Target, a pyrin domain-containing protein from Salarias fasciatus: MVSKMSSDPEVLLGILDQLLEDDFKRFKFHLSNIGVFEGCRAIPAGQLETLDKPDTARRIHQTYSNHAPELMKLVLEKIGKKHIWDEHTKKAPQPEGKHWKHKLV

Starting nanobody, numbered sequentially along the chain: DVQLVESGGGVVQPGGSLRLSCVASGYTVIFRAMGWYRQAPGKEREKVAHINILGDTKYADSAKGRFTISRDESKNTVYLQMNSLRPEDTAAYYCRAVDIFGEEQYWGQGTLVTVSS

The predicted pose of the binder on its target:
């Protein structure tokens, strides 16, 4: 089983907390544009503009459910911050001084 | 490296059915707007069916009630089920994918559908 990121708002918030304020503004800008060209119900920019990081994480979870982690990754890539996603996914608990490699089941 | 490969075209009699498949690689179809387009000789390419990232579908008037677009995330595939086919449905059918920001699009090479007696 390939590990799938939880859509839990707390996990999403942990990633957003790594963004500097200017990057968070850019994140929200692109988040508001997801799927608009397809007629999807995106989170309107006006609603996002006033949300802080906890409320943004909660809104992403509410809007995109189990798709939220991959959509967050795609928006982070769009603003040039994919390394934040990669680093956060590497912070899962690991035994110290042990294997770099573990079995995916 | 994004690639879209259509299959399922062929020759069929009027009133028949075909199922077109579009297999994507390098893309996850559930996070893309996917569509089927067709182009008959000497005509402009036209949209036939569309499915957005939330799963909402839209159809051209000529396709409503006869064609169904669907996707299967586990196979990374989008389908077009075509029923009650008519000679005017004869065309090359193309799969299209658009990224979630609407900035890049990808097309397959097409699959030929011929409806003739």
């Amino acid at each position: 089983m390939v590990s799938k990121m939880s859509s839990d708002p707390e996990v999403l918030l942990g990633i957003l907390d790594q963004l500097l304020e200017d990057d968070f503004k850019r994140f929200k800008f692109h988040l508001s544009n997801i799927g608009v060209f397809e007629g999807c119900r995106a989170i309107p920019a006006g609603q996002l503009e006033t949300l802080d990081k906890p409320d943004t994480a909660r809104r992403i979870h509410q809007t995109y459910s189990n798709h939220a982690p991959e959509l967050m990754k795609l928006v982070l890539e769009k603003i040039g911050k994919k390394h934040i996603w990669d680093e956060h996914t590497k912070k899962a608990p690991q035994p110290e001084g042990k294997h770099w490699k573990h079995k995916l089941v | 490296d994004v690639q879209l490969v259509e299959s399922g075209g062929g020759v069929v009699q009027p009133g028949g059915s075909l199922r077109l498949s579009c297999v994507a690689s390098g893309y996850t179809v559930i996070f893309r707007a996917m569509g089927w387009y067709r182009q008959a000789p000497g005509k402009e390419r036209e949209k036939v069916a569309h499915i957005n990232i939330l799963g909402d579908t839209k159809y051209a008037d000529s396709a409503k009630g006869r064609f169904t677009i669907s996707r299967d995330e586990s196979k990374n595939t989008v389908y077009l089920q075509m029923n009650s086919l008519r000679p005017e449905d004869t065309a090359a059918y193309y799969c299209r994918a658009v990224d979630i920001f609407g900035e890049e699009q990808y097309w397959g090479q097409g699959t030929l559908v011929t409806v003739s007696s």

All structures and binding effects are computed predictions, not measurements.

## Mutant 1: I100L/F101I

The model suggests that I100L/F101I leaves affinity far lower than that of the starting design. In the binder's CDR3, Ile100 contacts target Ile34, Leu71 and Leu74, while Phe101 lies against His30, Ile34, Leu74, Val75 and Lys78. The mutant cannot be placed reliably, suggesting that hydrophobicity alone is not enough here.

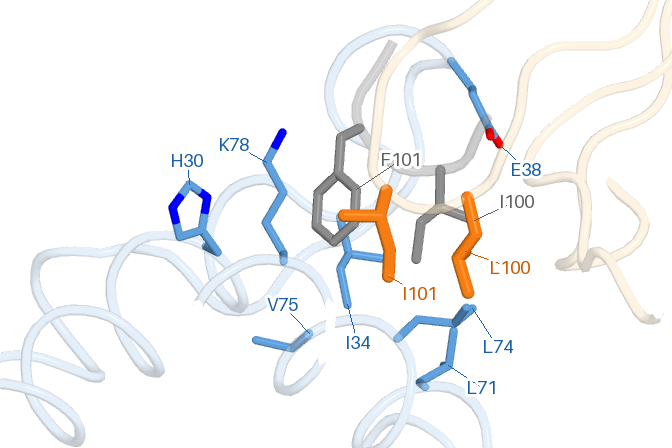
I100L/F101I overlaid on the earlier pose near target His30, Ile34 and Leu74, with old side chains gray, new ones orange and target residues blue. Dashes in these pictures mark polar contacts in a single prediction; some don't hold up in repeat predictions, and the text doesn't count them.

## Mutant 2: I53N/F101V

I53N/F101V: a much worse binder, by prediction. Ile53 in CDR2 originally touches target Cys40, but the mutant's binding mode is unresolved. Both failed pairs remove the ring at binder position 101, hinting that it matters, though neither isolates it.

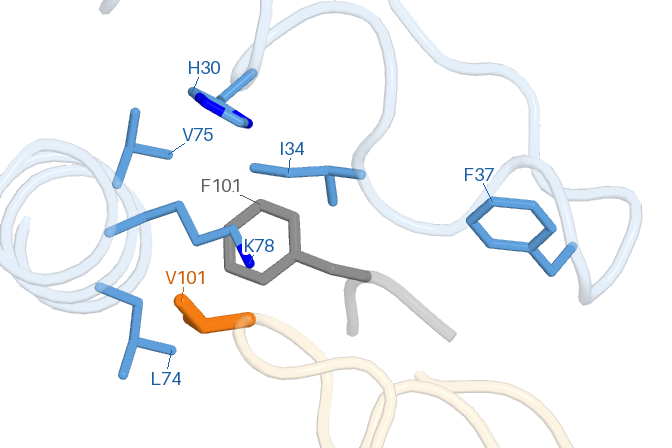
F101V overlaid on the earlier pose near target His30, Ile34 and Leu74.

## Mutant 3: F31L/F101W

Modeling suggests that, upon F31L/F101W, the binder gains substantial affinity. Leu31 in CDR1 keeps the phenylalanine's contacts with target His67 and Glu70 and adds Tyr64 and Leu71. Trp101 meets the same residues as Phe101, plausibly covering them more fully. Binder His50 gains a hydrogen bond to target Glu38, while Ile100 loses its backbone bond to target Gly35. The mutations share the credit, and this becomes the working design.

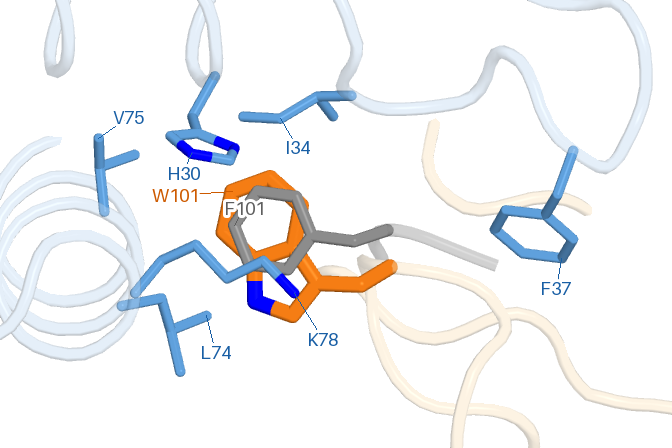
F101W beside target His30, Ile34, Leu74, Val75 and Lys78.

## Mutant 4: T28Y/W101E

As a variant of the working design, T28Y/W101E is predicted to be a far weaker binder. Thr28 in CDR1 only grazes target Glu70, whereas Trp101 covers a largely nonpolar patch. No dependable complex emerges. Putting a carboxylate on that patch is the likelier cause, despite the nearby target Lys78.

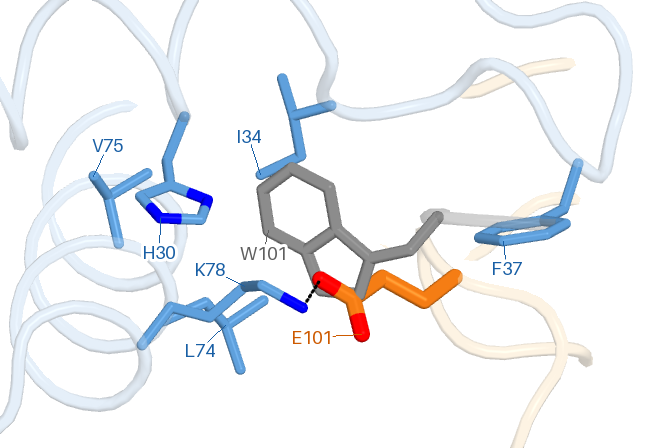
W101E near target His30, Ile34, Leu74 and Lys78.

## Mutant 5: A33R

The model suggests that A33R lowers affinity. Ala33 in CDR1 rests on target Phe37; arginine instead reaches Glu38 and Cys40 and hydrogen-bonds to the Gly35 backbone. However, binder Arg32 loses its salt bridge to target Glu70, and Leu31 leaves Tyr64 and Leu71. The long side chain seems to unsettle its neighbors.

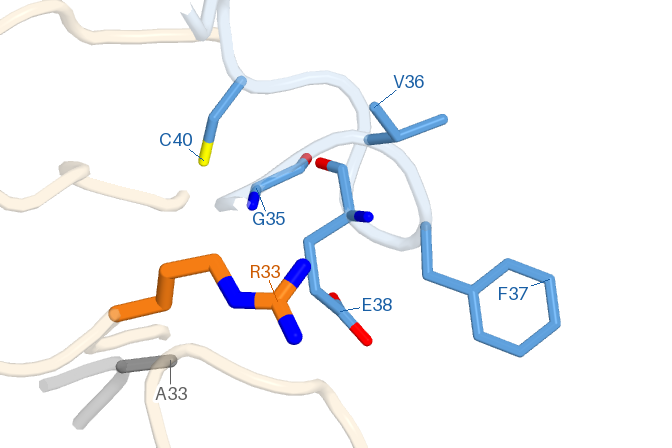
A33R beside target Gly35, Phe37, Glu38 and Cys40.

## Mutant 6: R32E

R32E: a much worse binder in the model. Arg32 in CDR1 pairs with target Glu70 and leans on Leu74. With glutamate there, the binder finds no convincing placement, probably because attraction to Glu70 turns into repulsion.

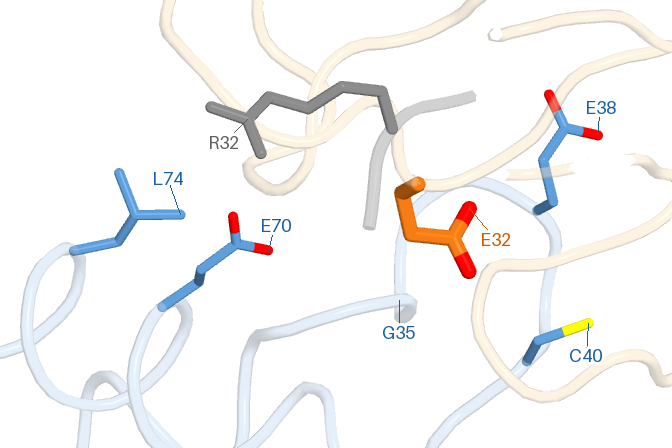
R32E with target Glu70 and Leu74.

## Mutant 7: I100Y

Modeling suggests that, upon I100Y, the binder loses much of its affinity. Ile100 sits against target Ile34 and Leu74, and the tyrosine mutant has no reliable pose. This spot may have too little room for an aromatic ring.

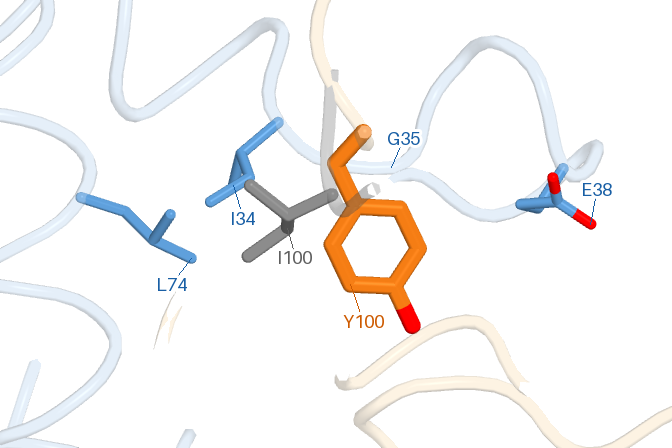
I100Y near target Ile34, Gly35 and Leu74.

## Mutant 8: D99G

Relative to the working design, D99G is predicted to bind far more weakly. Asp99 in CDR3 merely brushes target Phe37, and glycine makes no lasting contact. Yet the binder shifts: Lys47 gains a salt bridge to target Glu38, while His50 and Asn52 let go of that residue. Asp99 may hold the loop in a shape that flexible glycine cannot maintain.

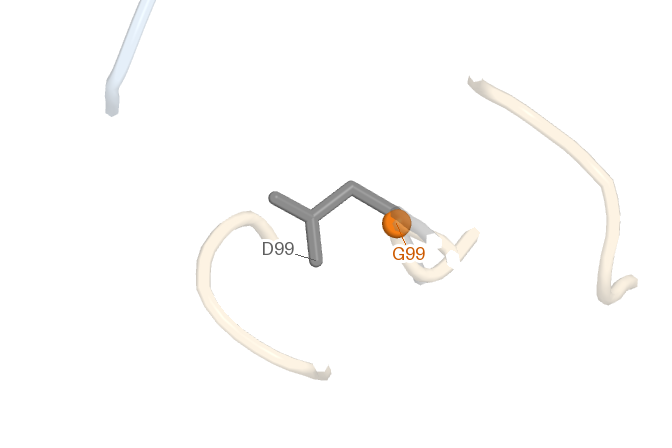
D99G with the old binder overlaid on the new pose, and no target residue close enough to draw.

## Mutant 9: A33S/I100V

The model suggests that A33S/I100V leaves affinity about where it was. Ser33 retains target Phe37 and adds a hydrogen bond to Glu38. Val100 keeps Ile34 and Leu74 and restores the backbone bond to Gly35, but binder Asn52 loses contact with Glu38. The new bonds bring no net benefit, and the working design stands.

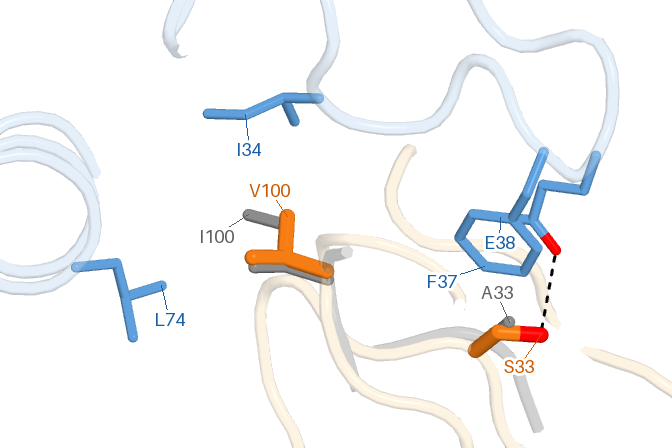
A33S/I100V with target Ile34, Phe37, Glu38 and Leu74.

## Mutant 10: I100W/E103T

I100W/E103T: a much worse predicted binder. Tryptophan replaces the isoleucine facing target Ile34 and Leu74, and threonine removes the charge with which CDR3 Glu103 pairs with target Lys78. The complex cannot be modeled with confidence. Crowding, the lost salt bridge, or both could be responsible.

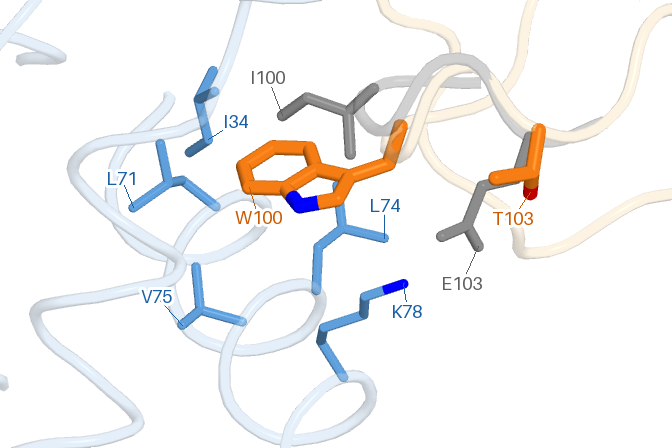
I100W/E103T overlaid on the earlier pose near target Ile34, Leu74 and Lys78.

## Mutant 11: A33S

Modeling suggests that, upon A33S alone, the binder gains affinity. Serine preserves alanine's contact with target Phe37, and its small hydroxyl hydrogen-bonds to Glu38, apparently without disturbing its neighbors. This implies that I100V offset the benefit in mutant 9. Ser33 joins the working design.

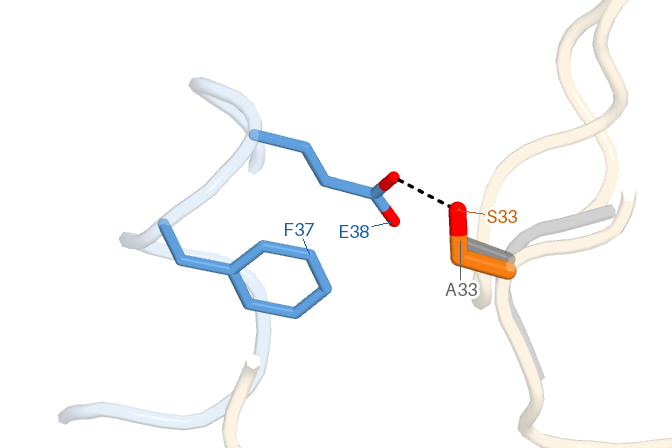
A33S beside target Phe37 and Glu38.

## Mutant 12: T28S/I100A

As a variant of the working design, T28S/I100A is a stronger binder in the model. Ser28, like threonine, only skims target Glu70. Ala100 gives up Leu74, keeps Ile34 and regains the backbone bond to Gly35. Binder Leu31 now reaches Leu74, though it leaves His67, and Ile53 moves from target Ile34 to Phe37. Alanine may let the loops settle closer, but its effect is not isolated. Both mutations are carried forward.

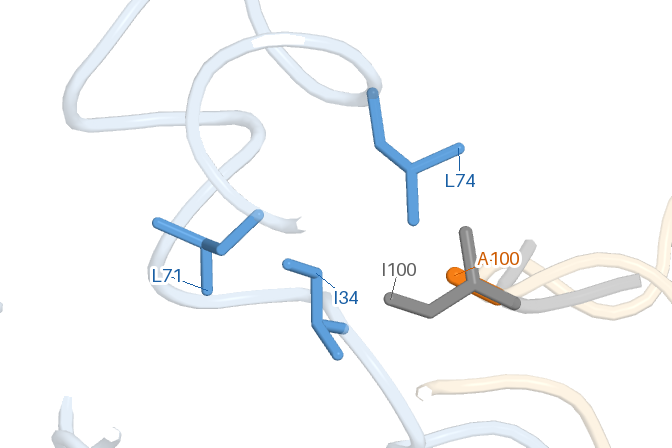
I100A near target Ile34, Leu71 and Leu74.

## Mutant 13: S28D/V98I

The model suggests that S28D/V98I reduces affinity. Asp28 loses serine's faint contact with target Glu70, while Ile98 in CDR3 touches Phe37 as valine did. CDR2 gains contacts, but binder Ile30 leaves target His67 and Glu70, and Leu31 leaves Tyr64. Repulsion from Glu70 or extra bulk at position 98 could be dislodging CDR1.

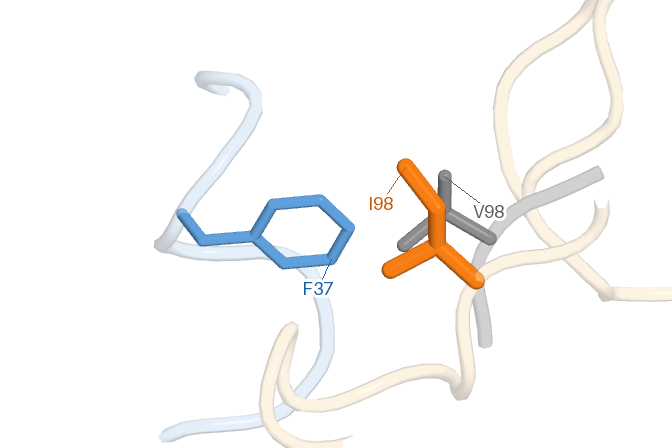
V98I beside target Phe37.

## Mutant 14: L31F

L31F: a worse binder, as modeled. Phenylalanine keeps leucine's contacts with target Tyr64, Glu70, Leu71 and Leu74 and adds His67, while the binder's framework residue Glu73 stops resting against His67. The contacts do not clearly explain the loss; leucine may simply fit this helical surface better.

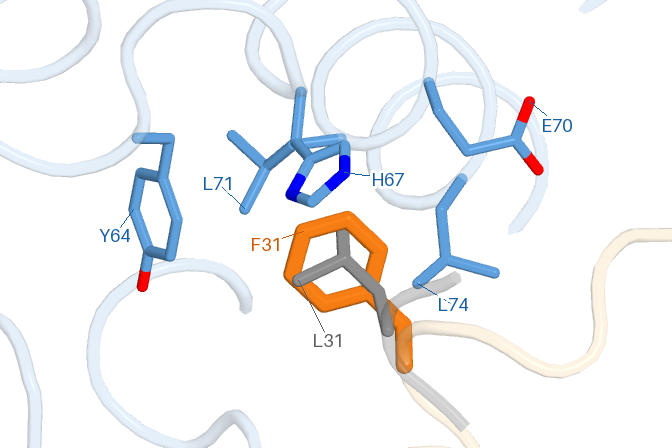
L31F among target Tyr64, His67, Glu70, Leu71 and Leu74.

## Mutant 15: L31F/I53L

Modeling suggests that, upon L31F/I53L, the binder loses affinity. Phe31 again adds target His67. Leu53 keeps Phe37 and the backbone bond to Glu38 but trades contact with Gly35 for Glu38, and binder Ile30 loses Glu70. Since L31F is unfavorable alone, I53L evidently fails to rescue it.

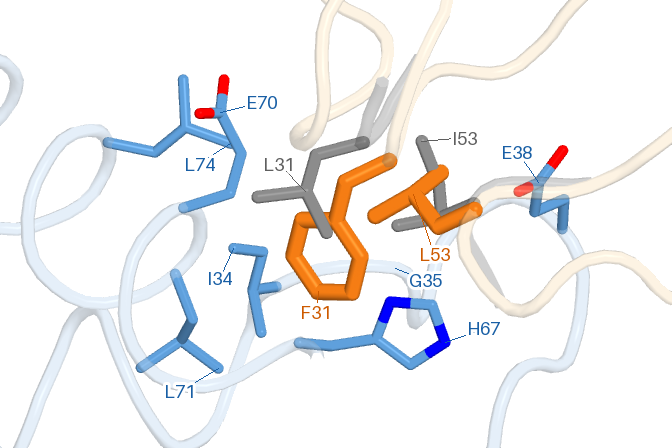
L31F/I53L near target Gly35, Glu38, His67 and Glu70, with the old binder overlaid on the new pose.

## Mutant 16: S33V/E103L

Relative to the working design, S33V/E103L is expected to be a far weaker binder. Val33 touches target Phe37 and Glu38 but lacks serine's hydrogen-bonding hydroxyl. Leu103 hardly reaches Lys78, where glutamate formed a salt bridge. Binder Arg32 and Ile53 also lose packing. Both target charges lose a polar partner, which probably explains the drop.

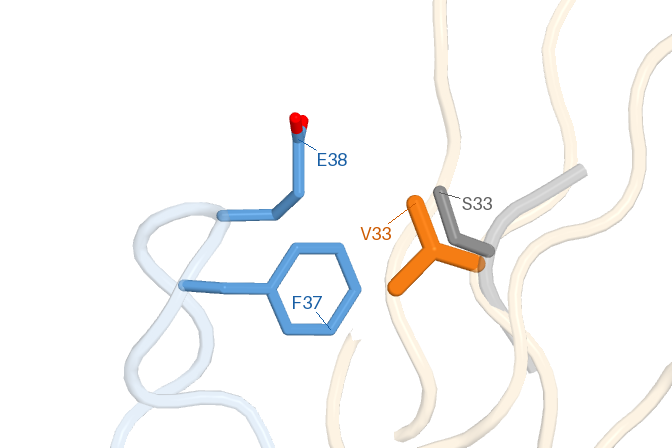
S33V beside target Phe37 and Glu38.

## Mutant 17: I53L/G102S

The model suggests that I53L/G102S leaves affinity far lower than before. Ile53 lies along target Gly35 and Phe37, and Gly102 in CDR3 just grazes Phe37. The mutant has no trustworthy pose. Because Leu53 still allowed one in mutant 15, suspicion falls on Ser102, which may crowd or constrain the loop.

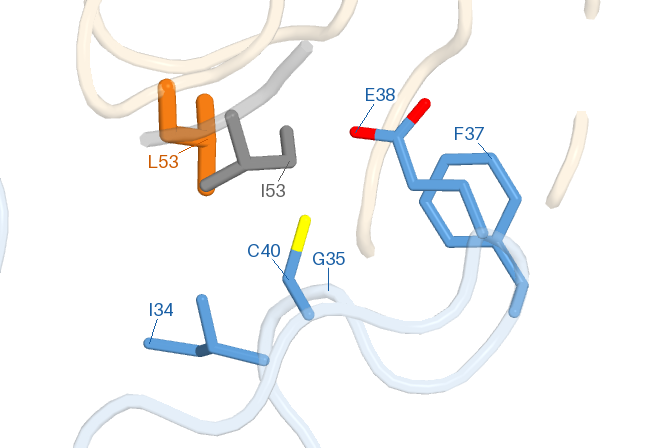
I53L overlaid on the earlier pose near target Gly35, Phe37 and Glu38.

## Final design and target preferences

The best design is mutant 12, carrying T28S/F31L/A33S/I100A/F101W and predicted to bind far better than the start: DVQLVESGGGVVQPGGSLRLSCVASGYSVILRSMGWYRQAPGKEREKVAHINILGDTKYADSAKGRFTISRDESKNTVYLQMNSLRPEDTAAYYCRAVDAWGEEQYWGQGTLVTVSS

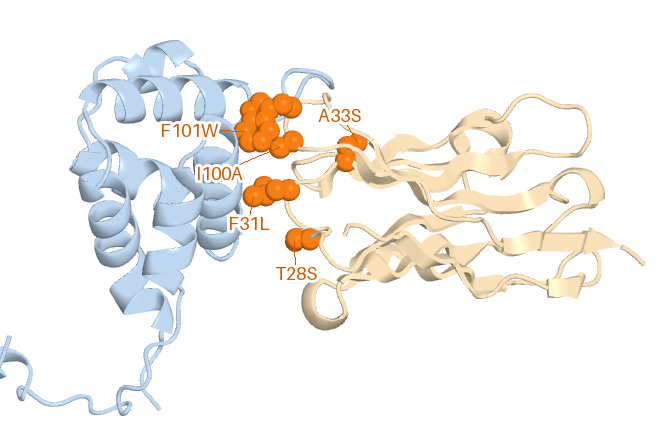
The final complex, with the target pale blue, the binder pale orange and side chains that differ from the start as orange spheres.

The predictions favor a large aromatic at binder position 101, where tryptophan covers target His30, Asn33, Ile34, Leu74, Val75 and Lys78 and hydrogen-bonds to the His30 backbone. Beside it, they favor a small residue at 100, with alanine touching Ile34 and bonding to the Gly35 backbone. At 31, leucine is preferred to phenylalanine against target Tyr64, Glu70, Leu71 and Leu74.

They also favor partners for the target's charges: binder Arg32 for Glu70, Glu103 for Lys78, and Ser33 and His50 for Glu38. Binder Ile53 and Val98 supply nonpolar contact with target Phe37.

The modeled results argue against aromatics at binder position 100, nonaromatic residues at 101, a long side chain at 33, charge reversal at 32 and loss of the acid at 103, although the evidence at 101 and 103 comes only from paired mutations. Asp99, and possibly Gly102, are best kept despite scarcely touching the target, perhaps because they shape CDR3.